Side-chain substitutions in a minibinder against a Flavobacteriales sorting domain protein

The binder covers a patch of strands and loops, rich in aromatic residues, on a secretion system C-terminal sorting domain-containing protein from Flavobacteriales. It has 68 residues, with an N-terminal loop and two helices. All structures and effects on binding described here are computed, not measured.

Target sequence: MKKVYTILLVAGSVISFAQNNTSFEASEGYIVGNMHSQNGWEVSEGNGAILNNQLVSDEQASDGSYSFKNGDQTDFSPKGFPVMGVTKTFEKPADYKNFTISFDAFVTKRNGADFEFTLYTINPDTDEFNPVAGLGMENRGYLYITKDIEYGFDYADAAEGWAINKWNNFRIEVKENEIKYYLNDNLVYTGDNFTKMNIHGLTILHNNYGGDAYYDNFKFNTDDLAVNQIEHKEFKLYPNPVNDYLNFDGNFHEQISTIEVLNTAGQLVLKSDNSVKQLNTSSLSSGVYIVKIKLKDGKMMTRKIIKK

Starting binder sequence: MGEFQGIDDDMSYEEIIATLQKNIASLIEQIAENPGTTHGIMLESLLFAARIYVEKYKRLLEEERRRQ

Predicted structure:
């Protein structure tokens, strides 16, 4: 007997999920748990495993209900070094001549860890990492700014400073010849654009010396990103909850390059390297999973499913 | 990832700098083992941060000497 499935198509919000802007919310496809492989974020490894305290968290938020927790790794033996956290590689490099990023940060402890945010390029001539811009919330309360690729830094003029146990806003404006840094809407540093290379991604690092930071409300503003952002139509995976087989809307499967299914700890539990009309989930235990989908055009998308 | 030595509250600035330099050498080796990967990008960012930390502690050491 043939079942007739009614597919409810919900018009997705224009670009908020697939764009650089994020507040880590469930409406964007995030779930509480390991950040690894959620919407293109990758968590650091340690001792051969994905570190376990870099999380989508509901403990603090400046926008909505969730944020990224850059958490202390008390069970990871080196302190003060190594640095740990996440990276996000952009789908296409952002134009260094006109790029703005802002975010909120909440730090729990003075005199603990340093927390570092870096915009990076992959040098097209050498394939090497170079910093484009960077700021550090230094454990004593200073704000230091990366000023060159030769490990130089300056302390910013942050007379009111950043505060613990409060949300601080940071904004970085990258222009062709200068980079401006703002703390809580005050200009605190202007430096040269010492790299003059397009921005390939970002890292958020924690030196494991105690205390946590939460990051939220990421906003990206660039002509290339805004013009080239692709609207993803809302689609459904069904049924959800799923028993054995997870189906894709209509001909959407024809666009899929790979499918990965992750548990809430961020571990890969199922993979398909080909487009399939349906995914066999019979081997999965009951629970919540993230389905990560890479399209043939290189775009990434995620969906939460419940396995019965 | 290879082993890194930790930094303790009771270390002198000289000891911290020496520890960071050992960790930098380990990072350079690990980066060479991870070309063109997200893990490699993480390690490169860590190397850059570690070298900034060396400069930070050198400045702190100079300040400590001047107070004597």
């Amino acid at each position: 007997m043939k079942k007739v499935y009614t597919i409810l198509l919900v018009a997705g919000s224009v670009i908020s999920f697939a764009q650089n802007n994020t507040s880590f919310e469930a409406s964007e496809g995030y779930i509480v748990g390991n950040m690894h492989s959620q919407n293109g974020w990758e968590v650091s490894e340690g001792n051969g495993a994905i570190l376990n305290n870099q999380l989508v968290s509901d403990e603090q938020a400046s926008d909505g209900s969730y944020s990224f927790k850059n958490g202390d790794q008390t069970d990871f033996s080196p302190k003060g070094f190594p640095v740990m956290g996440v990276t996000k590689t952009f789908e296409k490099p952002a134009d260094y001549k006109n790029f703005t990023i802002s975010f909120d940060a909440f730090v729990t402890k003075r005199n603990g860890a340093d927390f570092e945010f870096t915009l990076y390029t992959i040098n097209p001539d050498t394939d090497e990492f170079n910093p484009v811009a960077g700021l550090g919330m230094e454990n004593r309360g200073y704000l230091y700014i990366t000023k060159d690729i030769e490990y130089g830094f300056d302390y910013a003029d942050a007379a009111e400073g950043w505060a613990i146990n409060k949300w601080n806003n940071f904004r970085i404006e990258v222009k062709e010849n200068e980079i401006k840094y703002y703390l809580n809407d005050n200009l605190v540093y202007t430096g040269d654009n010492f790299t003059k290379m397009n921005i390939h991604g970002l890292t958020i690092l924690h030196n494991n010396y105690g205390g946590d930071a939460y990051y939220d409300n990421f906003k990206f503003n660039t002509d290339d990103l805004a013009v080239n952002q692709i609207e993803h139509k809302e689609f459904k995976l069904y049924p959800n909850p799923v028993n054995d087989y997870l189906n894709f809307d209509g001909n959407f499967h024809e666009q899929i390059s790979t499918i990965e299914v992750l548990n809430t700890a961020g571990q890969l539990v199922l993979k398909s390297d080909n487009s399939v009309k349906q995914l066999n989930t019979s081997s999965l235990s009951s629970g919540v999973y993230i389905v990560k989908i890479k399209l043939k055009d290189g775009k990434m998308m995620t969906r939460k499913i419940i396995k019965k | 990832m290879g082993e890194f030595q930790g930094i303790d509250d009771d270390m002198s600035y000289e000891e911290i700098i020496a520890t960071l330099q050992k960790n930098i050498a380990s990072l350079i080796e690990q980066i060479a083992e991870n070309p063109g990967t997200t893990h490699g990008i993480m390690l490169e960012s860590l190397l850059f941060a570690a070298r900034i930390y060396v400069e930070k502690y050198k400045r702190l050491l100079e300040e400590e000497r001047r107070r004597q």

Helix 2 of the binder lies across the target's strands, while helix 1 and the N-terminal loop meet the target loop around F81. Each design is compared with the current lead, initially the starting binder.

The first design combines I7Y and I41Y. In the binder's loop, I7 touches target G80 and forms a backbone hydrogen bond with K79; on helix 2, I41 rests against target Y120, I122 and F129. The variant's predicted grip on the target is looser than before. Y7 adds a hydrogen bond to the G80 backbone, but Y41 retains only I122, and binder L20 and A50 lose target F81. Tyrosine may be too bulky at 41, although the two effects cannot be separated.

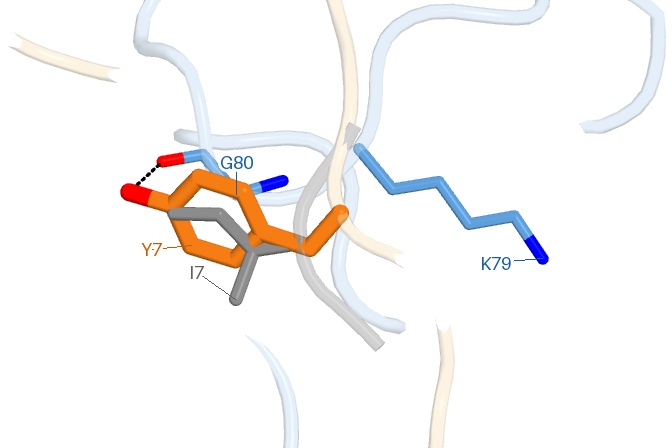
I7Y beside target K79 and G80, with the old side chain in gray, the new one in orange and target residues in blue. Here and below, any dashes link polar atoms that lie close in one sampled model; the description keeps to bonds found in a majority of the models.

M42L alters a helix 2 residue that lies against target S44, V86 and T87. For binding to the target, it is predicted to be beneficial, and the design becomes the current lead. L42 keeps the same partners, while binder I41 loses target I122. The contacts do not explain the gain, though the less flexible leucine may fill the site at a lower entropic cost.

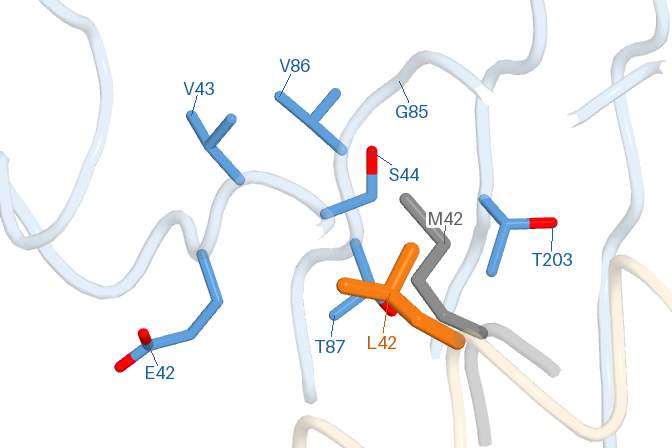
M42L with nearby target residues, including S44, V86 and T87.

G2H and F48I are tested together. Binder G2 grazes target N47, and F48, on helix 2, sits among target P131, T146, I149 and Y151. Predicted binding under the pair is preserved, and the lead is unchanged. H2 finds no lasting partner. The binder shifts, and I48 keeps P131 and Y151 while trading the other two for F129 and N130. With gains and losses elsewhere too, the smaller hydrophobic residue seems to be accommodated by repositioning.

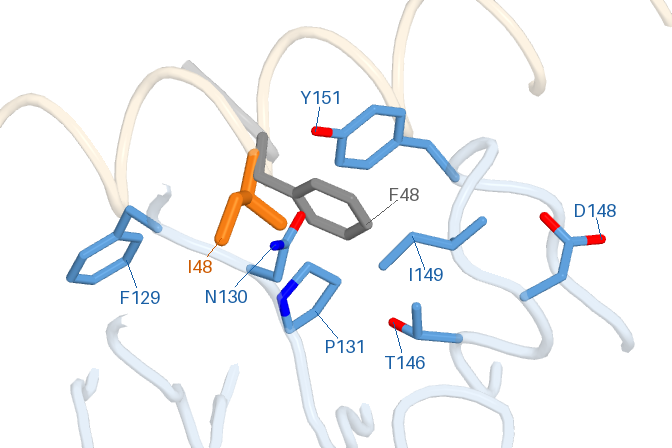
F48I among target F129, N130, P131, T146, I149 and Y151.

The next design carries F48H and A50L, replacing the same phenylalanine and a helix 2 alanine beside target F81. Its modelled grip is far looser than the lead's. The binder moves: H48 reaches only F129 and Y151, and L50 still meets F81. Binder D9 loses a hydrogen bond to target Y209, and binder R59 approaches the like charge of target K147. A polar ring may suit this largely hydrophobic site poorly, or the larger L50 may displace the helix.

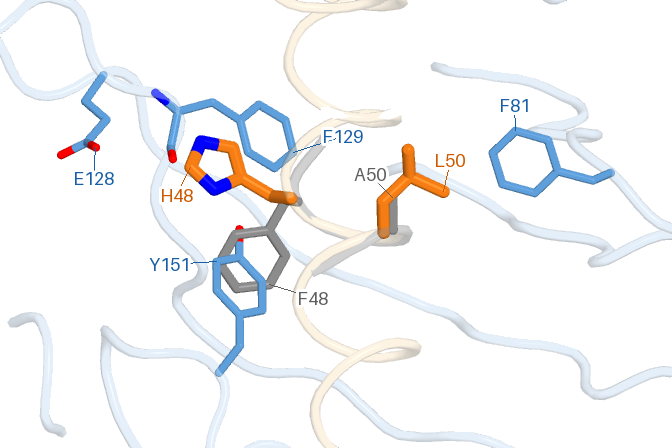
F48H and A50L near target F81, F129 and Y151, with the old binder superposed on the new pose.

L46I and R59K both fall on helix 2. L46 contacts target P82, V83 and L205, while R59 lies against target F153 and hydrogen-bonds to its backbone. The pair is predicted to benefit binding, and both substitutions join M42L in the current lead. I46 keeps those partners and adds F81, whereas K59 loses the hydrogen bond and only brushes F153. A better fit of the branched isoleucine is plausible, but neither change is tested alone.

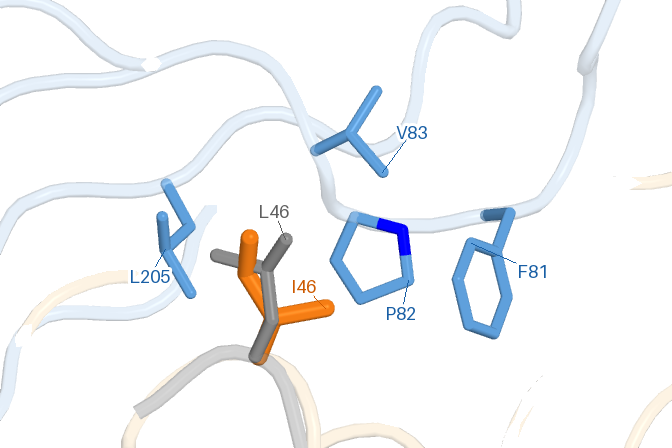
L46I against target F81, P82, V83 and L205.

E55M replaces a helix 2 glutamate in marginal contact with target Y151 and F153. Binding is preserved in the prediction, so the lead stands. M55 settles against both rings, as suits a hydrophobic side chain, but binder F48 loses target I149. The changes may offset each other.

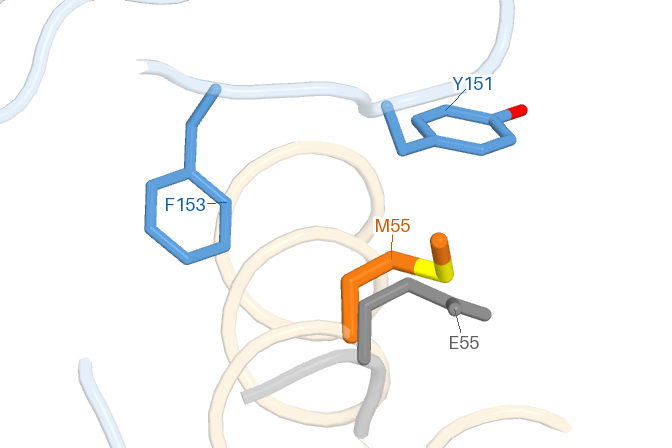
E55M next to target Y151 and F153.

H39F and E44L alter two helix 2 residues, which contact target E45 and F129, respectively. The variant's expected grip is far looser than before. It has no reliably predicted placement on the target, so new contacts cannot be assigned. Both substitutions remove polar groups, but the cause of the decline is unresolved.

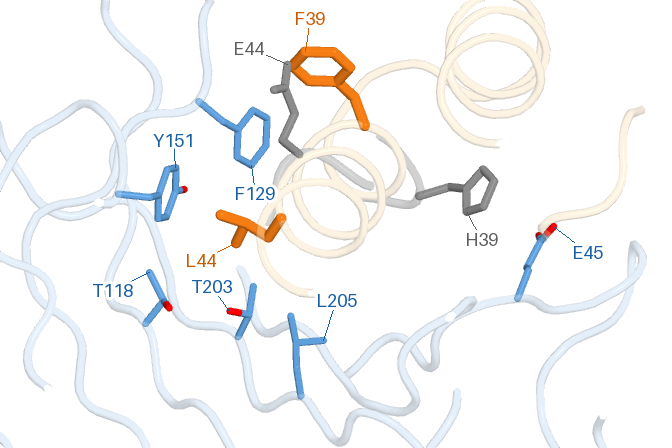
E44L and H39F, with target residues including E45 and F129.

G6D is then paired with H39Q. Loop residue G6 skims target P78 and K79, and H39 lies against target E45. The computed effect on binding is beneficial, and the current lead takes up both substitutions. D6 contacts P78 and K79 and hydrogen-bonds to S77 and the K79 backbone. Q39 lies along S44 and E45 and hydrogen-bonds to the backbone of V43 and E45. Each appears to satisfy polar groups on a target loop, and either or both could account for the gain.

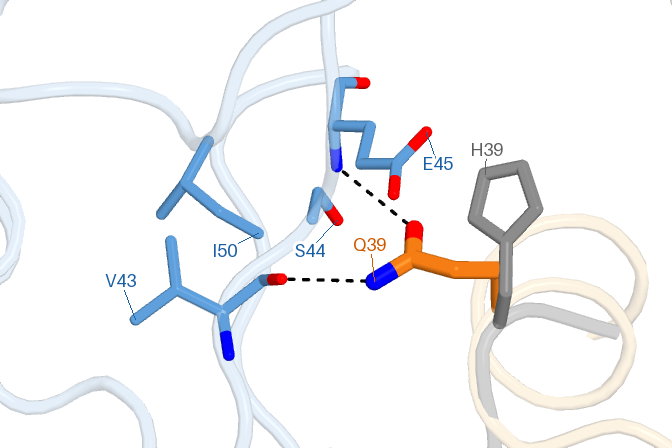
H39Q alongside target V43, S44, E45 and I50.

I46R and K56H change two more positions on helix 2. I46 occupies the patch formed by target P82, V83 and L205, and K56 touches target F153 and forms a salt bridge with D114. Predicted binding under these substitutions is impaired. R46 keeps the patch and hydrogen-bonds to the P82 backbone, while H56 hydrogen-bonds to E138 and Y155 but gives up the salt bridge. The new bonds probably fail to repay the lost ion pair, the placement of a charge on a nonpolar surface, or both.

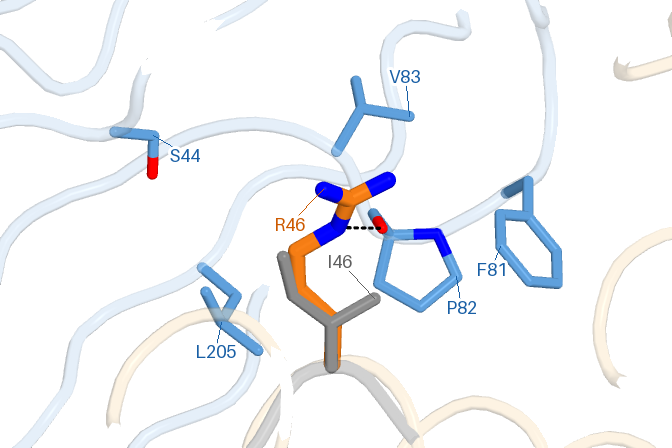
I46R with target F81, P82, V83 and L205.

A49V enlarges a helix 2 residue facing target P82 and E116. The modelled grip is no tighter or looser than before, and the lead keeps alanine. V49 has the same partners, while binder L42 and I52 lose target G85 and Y144, respectively. The site seems to admit the extra bulk without rewarding it.

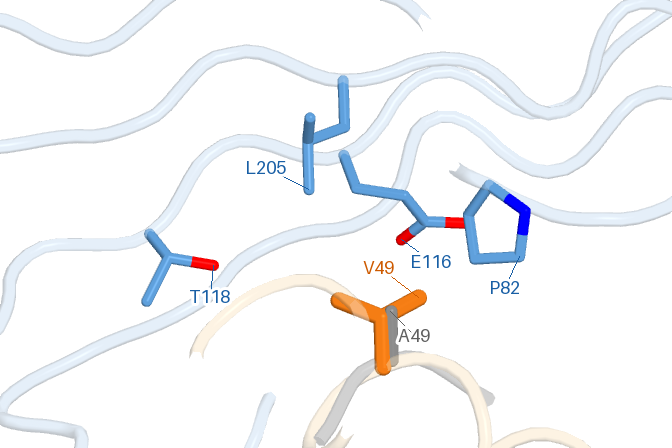
A49V near target P82, E116, T118 and L205.

M1V and Q5M lie in the N-terminal loop, where M1 touches target V83 and Q5 has only glancing contact with target P78 and K79. For predicted binding, the pair is inconsequential and is not retained. V1 leaves V83 and just reaches N47, and M5 stays as peripheral as the glutamine. Neither position appears to contribute much.

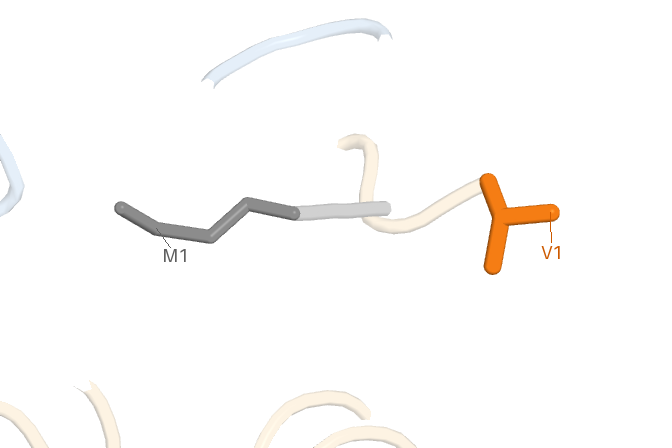
M1V, with the old binder superposed on the new pose and no target residue close enough to be drawn.

M1I is next combined with L27K, which replaces a helix 1 leucine resting on target F81. Computed binding is impaired. I1 only grazes N47, and K27 has no stable partner. Binder D8 gains a salt bridge to target K79, but D6 loses its hydrogen bond to S77. Since valine at position 1 is tolerated, lysine is the likelier cause. The L27 contact with F81 also disappears in designs with unchanged outcomes, so the new charge may matter more than the lost contact.

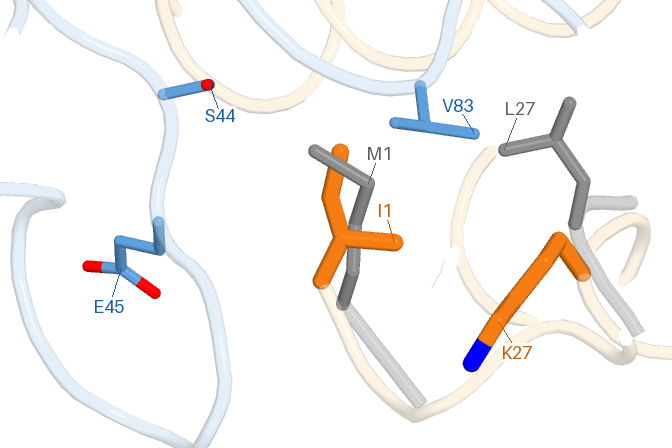
M1I and L27K with target S44, E45 and V83, the old binder superposed on the new pose.

I41F and E44W place large rings on helix 2, where I41 contacts target Y120 and F129, and E44 also contacts F129. The predicted grip is looser than the lead's. Both new residues meet F129, but F41 exchanges Y120 for I122, and binder L42, F48 and E55 each lose a contact. Crowding is a possible reason. Tyrosine at 41 also loses Y120, suggesting that rings fit poorly there, though neither is tested alone.

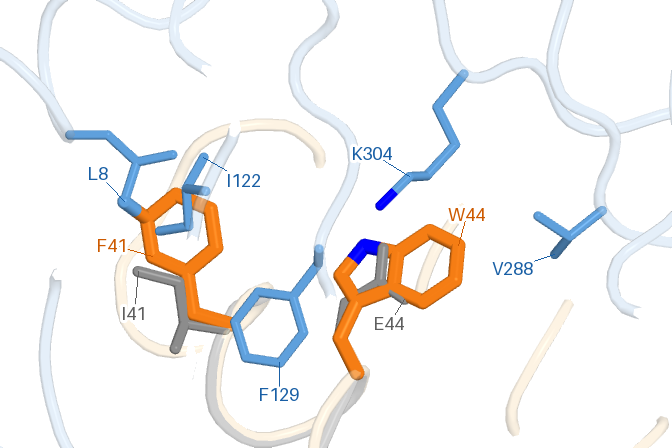
I41F and E44W with target residues including I122 and F129, the old binder superposed on the new pose.

I46M and R51N replace the isoleucine on target P82, V83 and L205 and a helix 2 arginine that lies against and hydrogen-bonds to target Y151. The pair is predicted to be inconsequential for binding, leaving the lead in place. M46 keeps all its partners, and N51 touches Y151 without the hydrogen bond. Methionine evidently supplies adequate nonpolar surface for the patch.

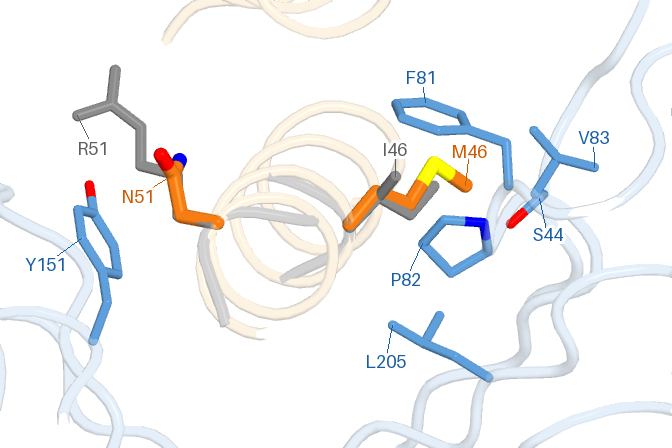
I46M and R51N with target P82, V83, Y151 and L205.

R51Q changes that arginine alone, testing its contact and hydrogen bond with target Y151. Modelled binding is preserved, and the lead keeps R51. Like asparagine, Q51 remains against the ring without the bond, which therefore appears dispensable.

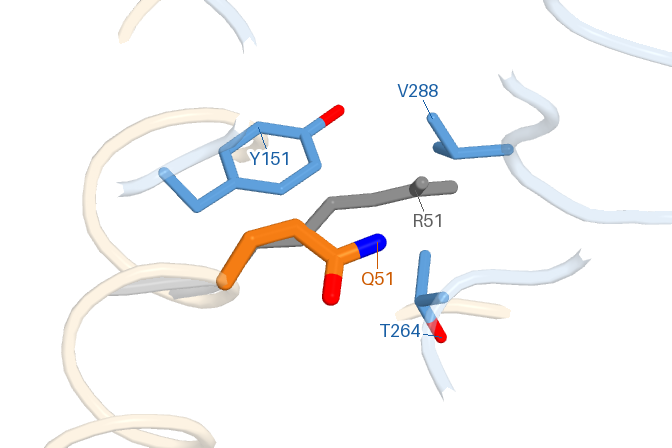
R51Q with target Y151, T264 and V288, the old binder superposed on the new pose.

D6W replaces the loop aspartate that touches target P78 and K79 and hydrogen-bonds to S77 and the K79 backbone. The variant's computed grip is looser than before. W6 lies against all three residues but makes neither hydrogen bond. This single substitution suggests that polar pairing is worth more here than added surface.

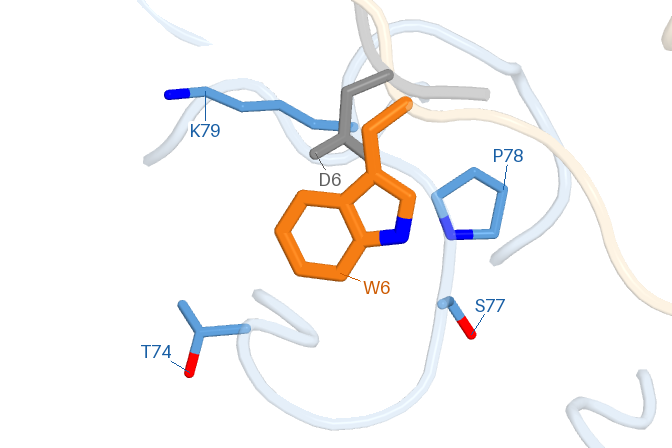
D6W beside target T74, S77, P78 and K79.

The best design overall carries G6D, H39Q, M42L, L46I and R59K. It is predicted to bind far better than the starting binder, with a confidently modelled interface.

Final binder sequence: MGEFQDIDDDMSYEEIIATLQKNIASLIEQIAENPGTTQGILLESILFAARIYVEKYKKLLEEERRRQ

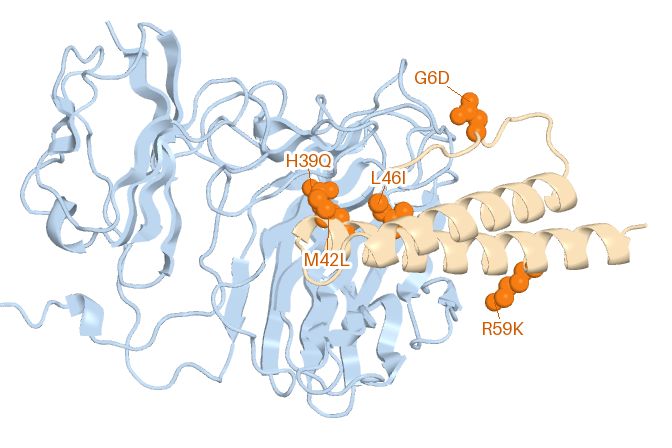
The final complex, with the target in pale blue, the binder in pale orange and side chains that differ from the start as orange spheres.

The predictions favor a hydrophobic face on helix 2, built largely from medium-sized aliphatic residues. It has isoleucine at 41 against target Y120 and F129, leucine at 42 against V86 and T87, and isoleucine or methionine at 46 against P82, V83 and L205. Phenylalanine or isoleucine at 48 meets target P131 and Y151, and I52 sits among the rings of Y144, Y151 and F153. Binder F4, L20, L27 and A50 surround target F81.

Around this face, the favored design supplies polar partners: aspartate at 6 for target S77 and the K79 backbone, glutamine at 39 for the V43 and E45 backbone, and lysine at 56 for D114. The hydrogen bonds of binder D9, S45 and Y53 are present, but these residues are never varied. Positions 1, 2, 5, 49, 51 and 55 tolerate at least one alternative without predicted gain.

The predictions disfavor tryptophan at 6. On the weaker evidence of paired substitutions, they also argue against aromatic rings at 39 and 41, hydrophobic replacements at 44, positive charge at 27 or 46, histidine at 48 or 56, and extra bulk at 50.